Engineer: The target is a cation transporter dimerization domain-containing protein from Bacillaceae, possibly just one domain: YKDIIFANEGVKGLKDIRRRNYGNNEVIDVVILVDANLEITEAHDVASVVEKKMVEEQGVYEVHVHVEPKEA

The starting antibody Fv is: VH: QVQLVQSGAEVKKPGSSVKVSCKASGGISNNNRISWVRQAPGQGLEWMGGIVLSEDYANYAQKFQGRVTITADESSAYMELSSLRSEDTAVYYCATRYSDQPFTGFHYWGQGTLVTVSS VL: DIQMTQSPSTLSASVGDRVTITCRASQNILYYLAWYQQKPGKAPNLLIYKASNLHTGVPSRFSGSGSGTEFTLTISSLQPDDLATYYCQQLVFLSTFGQGTKVEVK

Structure prediction before any mutation:
């Protein structure tokens, strides 16, 4: 999963990743770290790209990406 | 201002490896991403990969996966390319952006390191 | 990988001409695109970021537009100093550059 998460230029770290199964479906929760000064729309774009690419590249049913600032 | 200073030119034989260094100074933080870009003679720019200085994890272009290793310490990044071929003859650049301006492209480029692969 | 395709590959123009260079992405990259200028023997210089924002110190005759999959770099009146190769770059996923557009006189 790190290959995909860090492939977005806005990602500065990975705080947590959790995997859950709901029947035959795998759901992933990811907490990523981004620049503290990202605009809200840019933070949403980072999360959306990571989510989309994880679904496409890893075949996971659903990914929930949570964004937090990376403190210096 | 940020300065990126690269190691000197190298001449290598096919099948060997090369390691290019990139030392960053002036206003850089360990949250900066250092990227590696190469350019073969007469050819375009080719992104190879990058690493956030504070992280142990590097990203690589698929073309170079398995042959390139990018590492970092607090202010330097290193790119090692193995199993060299004549097609790997190129100028290798390190580059970075302002740490506080995401998605702005690369503001700072190293001076370039010519790697020549010949038998 | 997200492929970036520039057109034309080479462009001949006279000083004073309006020059337009196109960059197409194989996937939606929103507006996360940069343009660079490179002169022989030099590292690239950033011109435009986030599709349309002029980097500090870049002459106002340069402009960028577009979003999604199609982007343009325009030089409103070509100057001798603008003779160079131009590259686009996507910054969304495993960054990639276009193949370049060389701008020549005549």
């Amino acid at each position: 999963y790190k290959d995909i998460i860090f492939a977005n230029e806005g990602v500065k770290g990975l705080k947590d990743i959790r995997r859950r199964n709901y029947g035959n479906n795998e759901v992933i929760d990811v907490v990523i770290l981004v620049d503290a000064n990202l605009e809200i729309t840019e933070a949403h774009d980072v999360a959306s790209v990571v989510e989309k690419k994880m679904v496409e590249e890893q075949g996971v049913y659903e990914v929930h990406v949570h964004v937090e600032p990376k403190e210096a | 201002q940020v300065q990126l200073v690269q190691s000197g030119a190298e001449v290598k034989k096919p099948g060997s490896s090369v390691k290019v260094s990139c030392k960053a100074s002036g206003g850089i933080s360990n949250n900066n991403r250092i990227s590696w870009v190469r350019q073969a003679p007469g050819q375009g720019l080719e992104w190879m990969g990058g690493i956030v200085l504070s992280e142990d994890y590097a990203n690589y272009a698929q073309k170079f996966q398995g042959r390139v290793t990018i590492t970092a310490d607090e202010s330097s990044a290193y790119m090692e390319l193995s199993s060299l071929r004549s097609e790997d003859t190129a100028v290798y650049y390190c580059a970075t952006r302002y740490s506080d301006q995401p998605f702005t492209g690369f503001h700072y480029w190293g001076q370039g390191t010519l790697v020549t692969v010949s038998s | 990988d997200i492929q970036m395709t520039q057109s034309p590959s080479t462009l001949s123009a006279s000083v004073g001409d309006r020059v337009t260079i196109t960059c197409r992405a194989s996937q939606n990259i929103l507006y996360y695109l940069a343009w660079y200028q490179q002169k022989p023997g030099k590292a690239p210089n950033l011109l435009i970021y986030k599709a349309s924002n002029l980097h500090t110190g870049v002459p106002s005759r340069f402009s960028g537009s577009g979003s999604g999959t199609e982007f343009t770099l325009t030089i409103s009146s070509l100057q001798p100093d603008d003779l160079a190769t131009y590259y686009c770059q996507q910054l969304v996923f495993l960054s990639t550059f276009g193949q370049g557009t060389k701008v020549e006189v005549k």

How does it sit?

Analyst: All structures and binding outcomes here are computed, not measured. Numbering is sequential along each chain; H: and L: mark the binder's heavy and light chains, and target residues have no prefix. The heavy loops cover Phe6, Glu9 and Lys12, while the light loops reach Ala7 and the helix from Glu42 to Lys53. This design is our first template, the best so far, on which each step builds.

Engineer: H:Ser99 grazes Lys12 and Asp35, and H:Asp100's backbone hydrogen-bonds to Asn37. Does H:Ser99Ile/H:Asp100Leu reduce affinity?

Analyst: No, predicted affinity is about unchanged, and the template stays. Isoleucine finds no lasting contact and leucine only skims the surface, suggesting these positions contribute little.

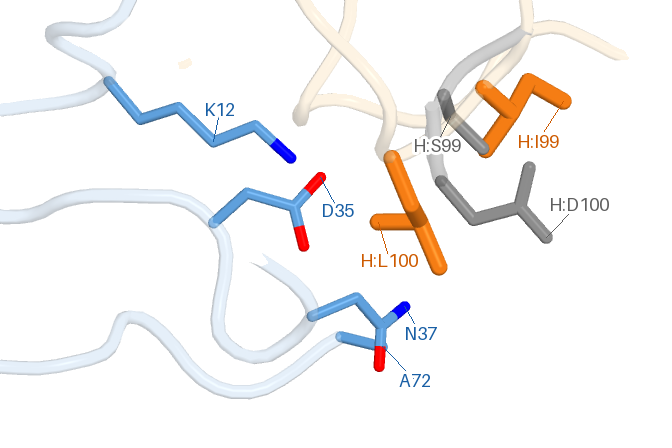
H:Ser99Ile/H:Asp100Leu near Lys12, Asp35 and Asn37, with old side chains gray, new ones orange and target residues blue. Throughout, dashed lines are the polar contacts of just the one model drawn; the text follows the consensus of the predictions, so the two can differ.

Engineer: L:Tyr32 rests against Asp45 and hydrogen-bonds to it. What is the net effect of L:Tyr32Asn?

Analyst: A large predicted loss in binding. No reliable pose emerges, so new contacts are unknown. Asparagine is probably too short to replace the ring and its hydroxyl.

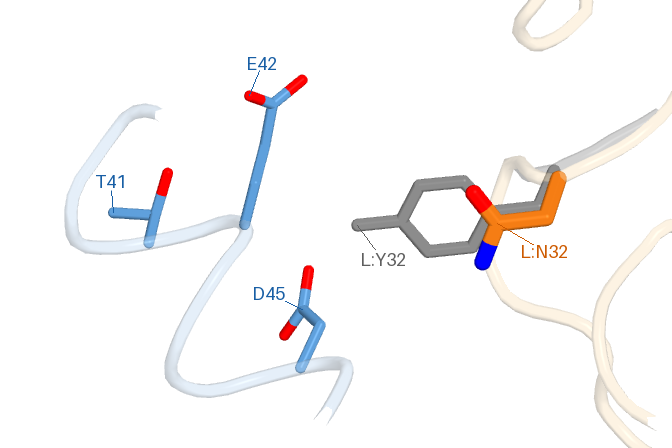
L:Tyr32Asn near Thr41, Glu42 and Asp45.

Engineer: H:Val52 touches Lys12, while L:Tyr31 brushes Thr41, Glu42 and Asp45. Is the binder worse after H:Val52Trp/L:Tyr31Lys?

Analyst: No, it is predicted to bind better and becomes the template. Tryptophan covers Phe6, Glu9 and Val11, and lysine forms a salt bridge with Glu42. Positive charge plausibly suits that acidic patch, though either mutation could be responsible.

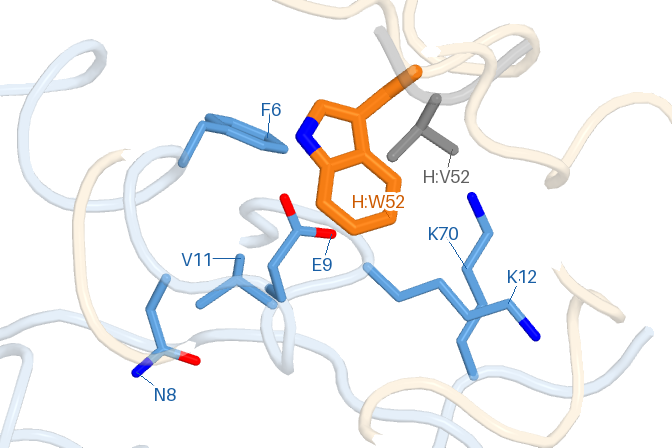
H:Val52Trp near Phe6, Glu9, Val11 and Lys12.

Engineer: L:Val92 contacts Val49 and bonds to Asn8 through its backbone. Does H:Trp52Ile/L:Val92Thr, which also replaces that tryptophan, reduce affinity?

Analyst: Yes, computed affinity falls. Isoleucine reaches only Phe6, and threonine keeps Asn8 but loses Val49. Reduced nonpolar contact at either site may explain it.

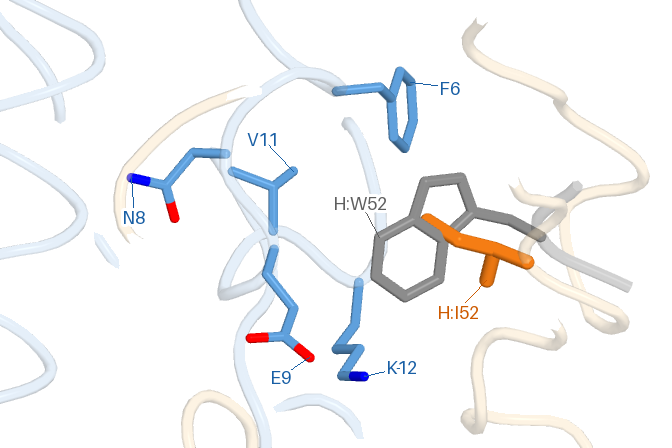
H:Trp52Ile near Phe6, Glu9 and Val11.

Engineer: H:Pro102 lies against Asp35 and Leu38, and L:Phe93 against Ile4, Ala7 and Lys53. What does H:Pro102Val/L:Phe93Ser do overall?

Analyst: It gives a net loss in modelled binding. Valine meets Gly10 and Leu38, but serine scarcely reaches the target, probably leaving the ring's site unfilled.

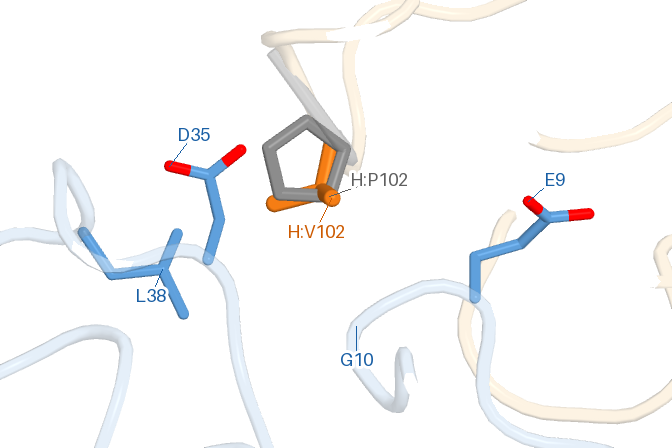
H:Pro102Val near Gly10, Asp35 and Leu38.

Engineer: With H:Trp52 on Phe6, Glu9 and Val11, and L:Val92 on Asn8 and Val49, does H:Trp52Gly/L:Val92Pro make a worse binder?

Analyst: Yes, it is expected to bind worse. Glycine holds no contact. Proline keeps Val49 but, lacking an amide hydrogen and constraining the backbone, may be unable to make the Asn8 bond, which disappears.

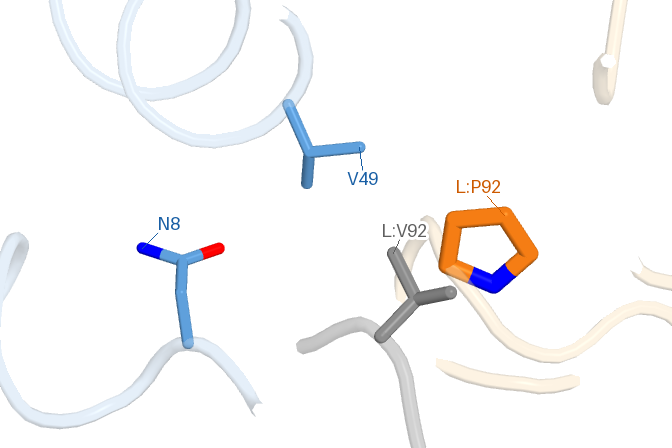
L:Val92Pro near Asn8 and Val49.

Engineer: L:Leu91 presses against Glu9. Does L:Leu91Ser reduce affinity?

Analyst: No, it raises predicted affinity and joins the template. Serine hydrogen-bonds to Glu9 through both side chain and backbone, and Glu9 switches its salt bridge from H:Arg33 to H:Arg97. A small polar neighbor likely accommodates the carboxylate better.

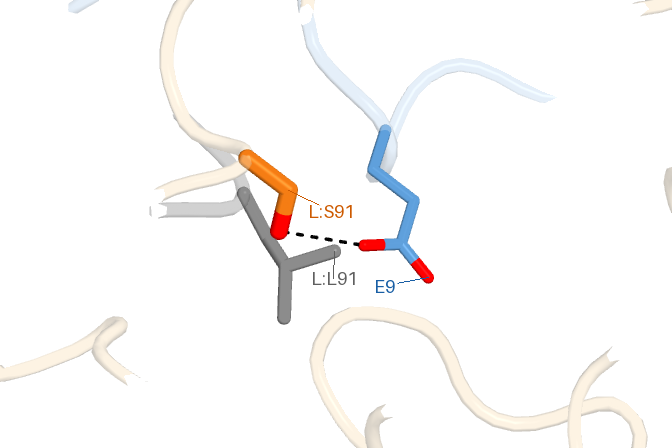
L:Leu91Ser beside Glu9.

Engineer: H:Pro102 now touches Glu9, Gly10 and Leu38; L:Phe93 still spans Ile4, Ala7 and Lys53. What is the net effect of H:Pro102Gly/L:Phe93Leu?

Analyst: A loss in computed binding. Glycine merely grazes Glu9, and leucine retains only Lys53. Thinner packing and a floppier loop could both contribute.

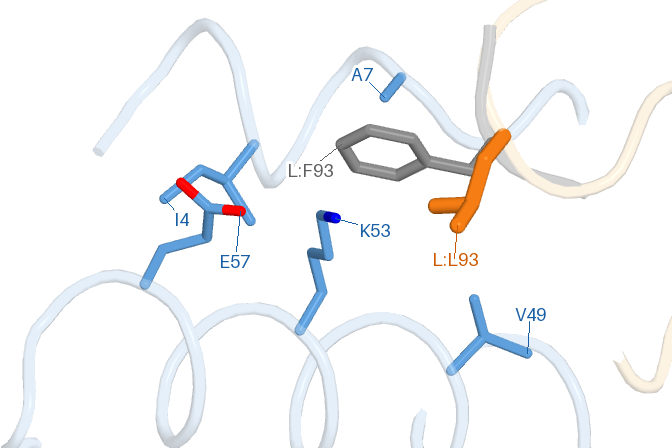
L:Phe93Leu near Ile4, Ala7 and Lys53.

Engineer: H:Glu55 contacts Phe6 and pairs with Lys70, while L:Leu94 holds Ala7 by packing and a backbone bond. Is H:Glu55Phe/L:Leu94Gly worse?

Analyst: Yes, predicted binding is worse. Phenylalanine meets Phe6 and Lys12 but cannot form the salt bridge, and glycine keeps only the backbone bond. Either loss may matter.

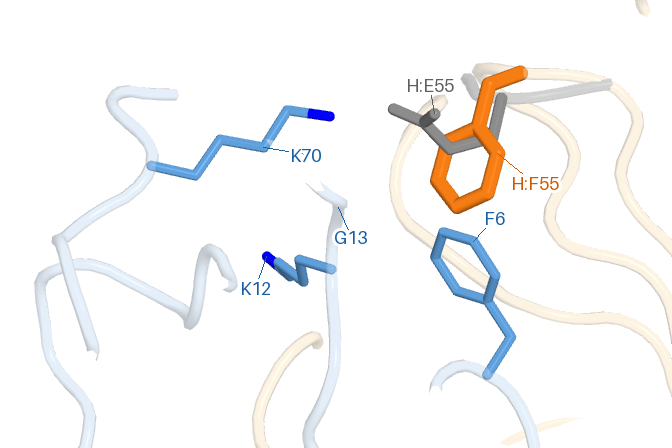
H:Glu55Phe near Phe6, Lys12 and Lys70.

Engineer: H:Trp52 now touches Phe6 and bonds to Val11's backbone, and L:Leu30 leans on Asp45. Does H:Trp52Phe/L:Leu30Gly lower affinity?

Analyst: No, modelled affinity is about level, so the template stands. Phenylalanine contacts Phe6 and Lys12, while glycine lets go of Asp45. Neither old side chain seems essential.

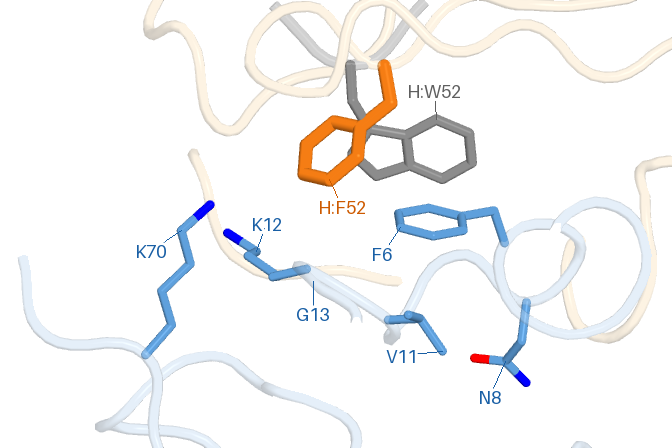
H:Trp52Phe near Phe6, Val11 and Lys12.

Engineer: H:Arg97 pairs with Glu9, and L:Phe93 covers Ile4, Ala7 and Lys53. Where does H:Arg97His/L:Phe93Leu leave binding?

Analyst: Essentially no net effect is predicted, and the template is retained. Histidine hydrogen-bonds to Glu9, and leucine touches Val49 and Lys53. Leucine is tolerated here, hinting that H:Pro102Gly contributes to the earlier loss.

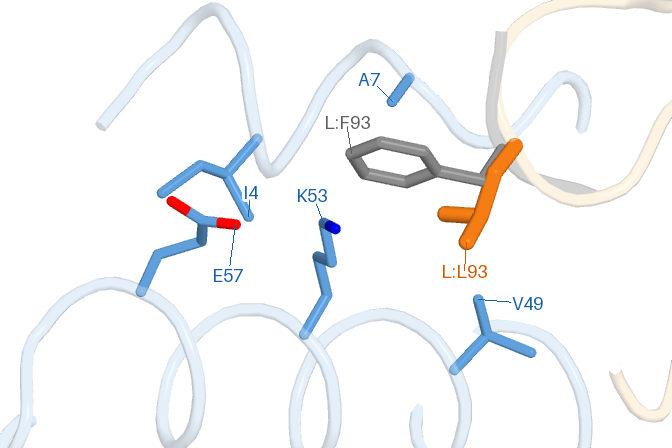
L:Phe93Leu near Ala7, Val49 and Lys53.

Engineer: H:Tyr57 lies over Lys2, Asp3 and Phe6, hydrogen-bonding to Asp3, and H:Trp52 meets Phe6 and Val11. Is the binder worse after H:Trp52Val/H:Tyr57Phe?

Analyst: No, it is computed to bind better and becomes the template. Valine keeps Phe6, and phenylalanine preserves the packing without the Asp3 bonds. H:Arg33 gains bonds to the Phe6 and Asn8 backbones, perhaps because the smaller residues let it settle closer. H:Glu55's salt bridge disappears, so it seems dispensable.

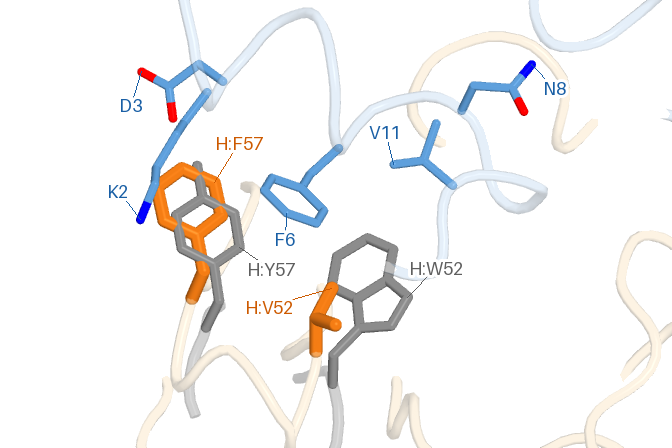
H:Trp52Val/H:Tyr57Phe near Lys2, Asp3, Phe6 and Val11.

Engineer: H:Phe57 covers Lys2, Asp3 and Phe6, and L:Ser91 now simply rests against Glu9. Does H:Phe57Gly/L:Ser91Lys reduce affinity?

Analyst: Yes, expected affinity drops. Lysine makes a salt bridge with Glu9, but glycine loses all the ring's contacts. The missing ring, crowding by lysine or both could be the cause.

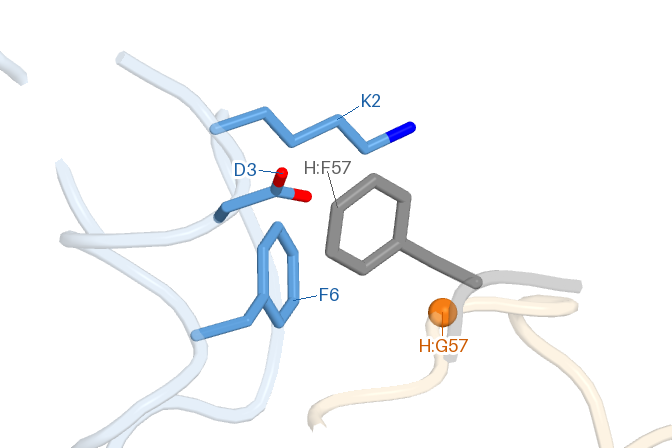
H:Phe57Gly near Lys2, Asp3 and Phe6.

Engineer: L:Tyr32 contacts Glu42 and hydrogen-bonds to Asp45, with L:Phe93 on Ile4, Ala7 and Lys53. What is the net effect of L:Tyr32Phe/L:Phe93His?

Analyst: A predicted loss in binding. Phenylalanine keeps the packing but lacks the Asp45 bond, and histidine trades Ile4 for a bond to Glu57. That new bond apparently fails to compensate.

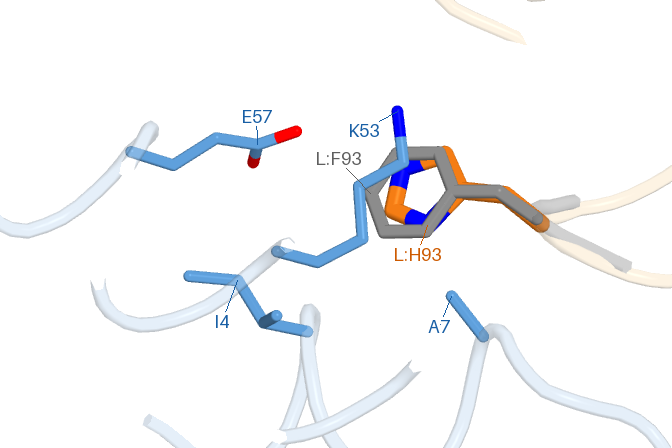
L:Phe93His near Ile4, Ala7, Lys53 and Glu57.

Engineer: H:Arg97 bridges to Glu9, and L:Val92 holds Asn8 and Val49. Is H:Arg97Asp/L:Val92Leu a worse binder?

Analyst: Yes, its modelled binding is worse. Leucine preserves both contacts, whereas aspartate puts negative charge beside Glu9, making repulsion a likely contributor.

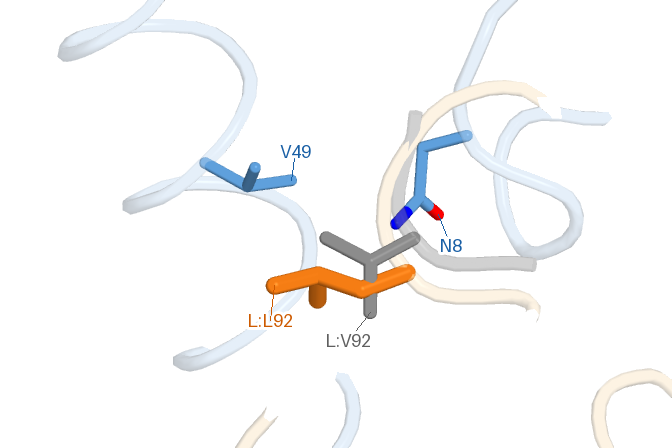
L:Val92Leu near Asn8 and Val49.

Engineer: H:Ser54 skims Lys12 and Lys70. H:Phe103 nestles against Glu9, Gly10 and Val46, its backbone bonding to Glu9. Does H:Ser54Asn/H:Phe103Lys reduce affinity?

Analyst: Yes, it reduces predicted affinity. Asparagine bonds to Lys12's backbone, but lysine finds no stable partner. Vacating the ring's site probably outweighs the added bond.

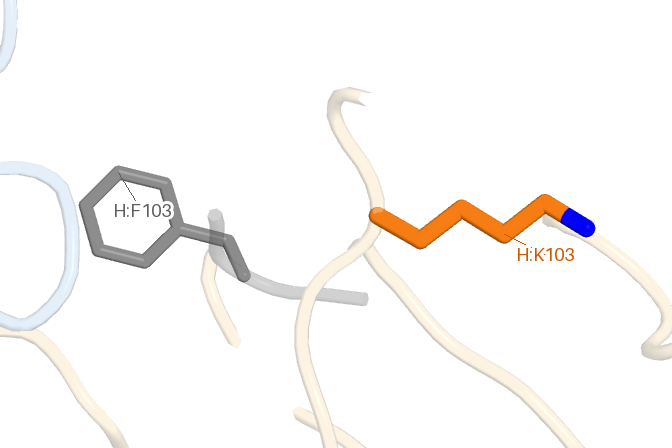
H:Phe103Lys with the old binder overlaid on the new pose and no target residue near enough to draw.

Engineer: And the net effect of H:Phe103Gln/L:Phe93Trp, replacing that same ring and the one on Ile4, Ala7 and Lys53?

Analyst: A loss in computed binding. Tryptophan keeps those partners, but glutamine leaves Glu9, Gly10 and Val46 for Asn8. This again suggests H:103 needs nonpolar bulk, though neither mutation is isolated.

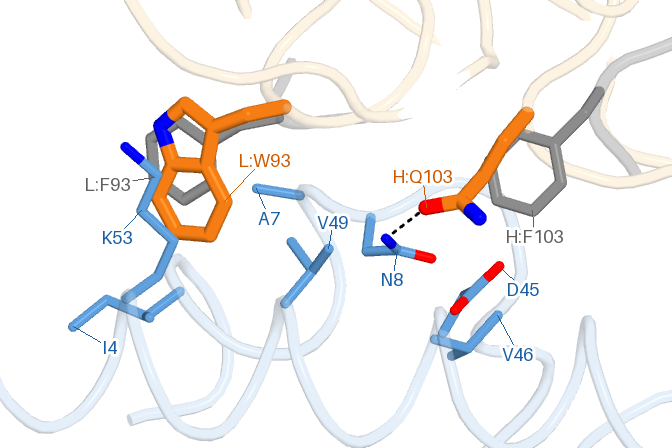
H:Phe103Gln/L:Phe93Trp near Ile4, Ala7, Asn8, Val46 and Lys53.

Engineer: Which design is best overall?

Analyst: The one carrying H:Tyr57Phe/L:Tyr31Lys/L:Leu91Ser, with H:52 back to valine. Its modelled interface is confident, and it is predicted to bind far better than the start: VH: QVQLVQSGAEVKKPGSSVKVSCKASGGISNNNRISWVRQAPGQGLEWMGGIVLSEDFANYAQKFQGRVTITADESSAYMELSSLRSEDTAVYYCATRYSDQPFTGFHYWGQGTLVTVSS VL: DIQMTQSPSTLSASVGDRVTITCRASQNILKYLAWYQQKPGKAPNLLIYKASNLHTGVPSRFSGSGSGTEFTLTISSLQPDDLATYYCQQSVFLSTFGQGTKVEVK

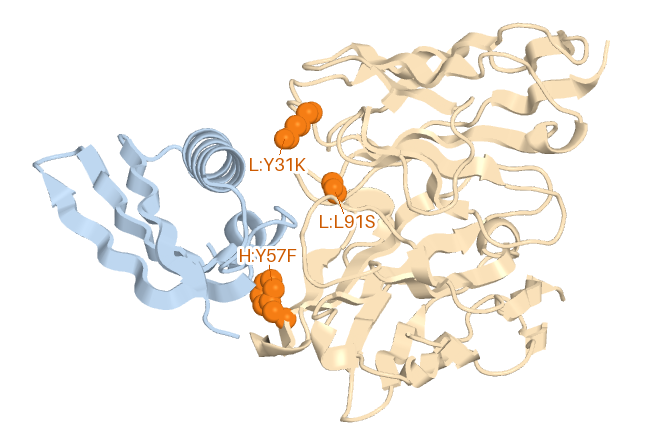
The final complex, target pale blue and binder pale orange, with side chains changed from the start as orange spheres.

Engineer: What does this target want from a binder?

Analyst: The predictions most directly favor tyrosine at L:32 against Asp45 and a small polar residue at L:91 beside Glu9. Paired mutations, which are less conclusive, favor rings at H:57 over Phe6 and H:103 against Gly10 and Val46, with nonpolar packing from L:92, L:93 and H:102. The favored design also offers lysines at L:31 and L:50 to Glu42, H:Arg97 to Glu9, and H:Arg33 to the backbone from Phe6 to Val11. Bulk at H:52 appears unnecessary. The predictions argue against shortening L:Tyr32, putting an acid beside Glu9, or replacing the interface phenylalanines with tiny or polar residues.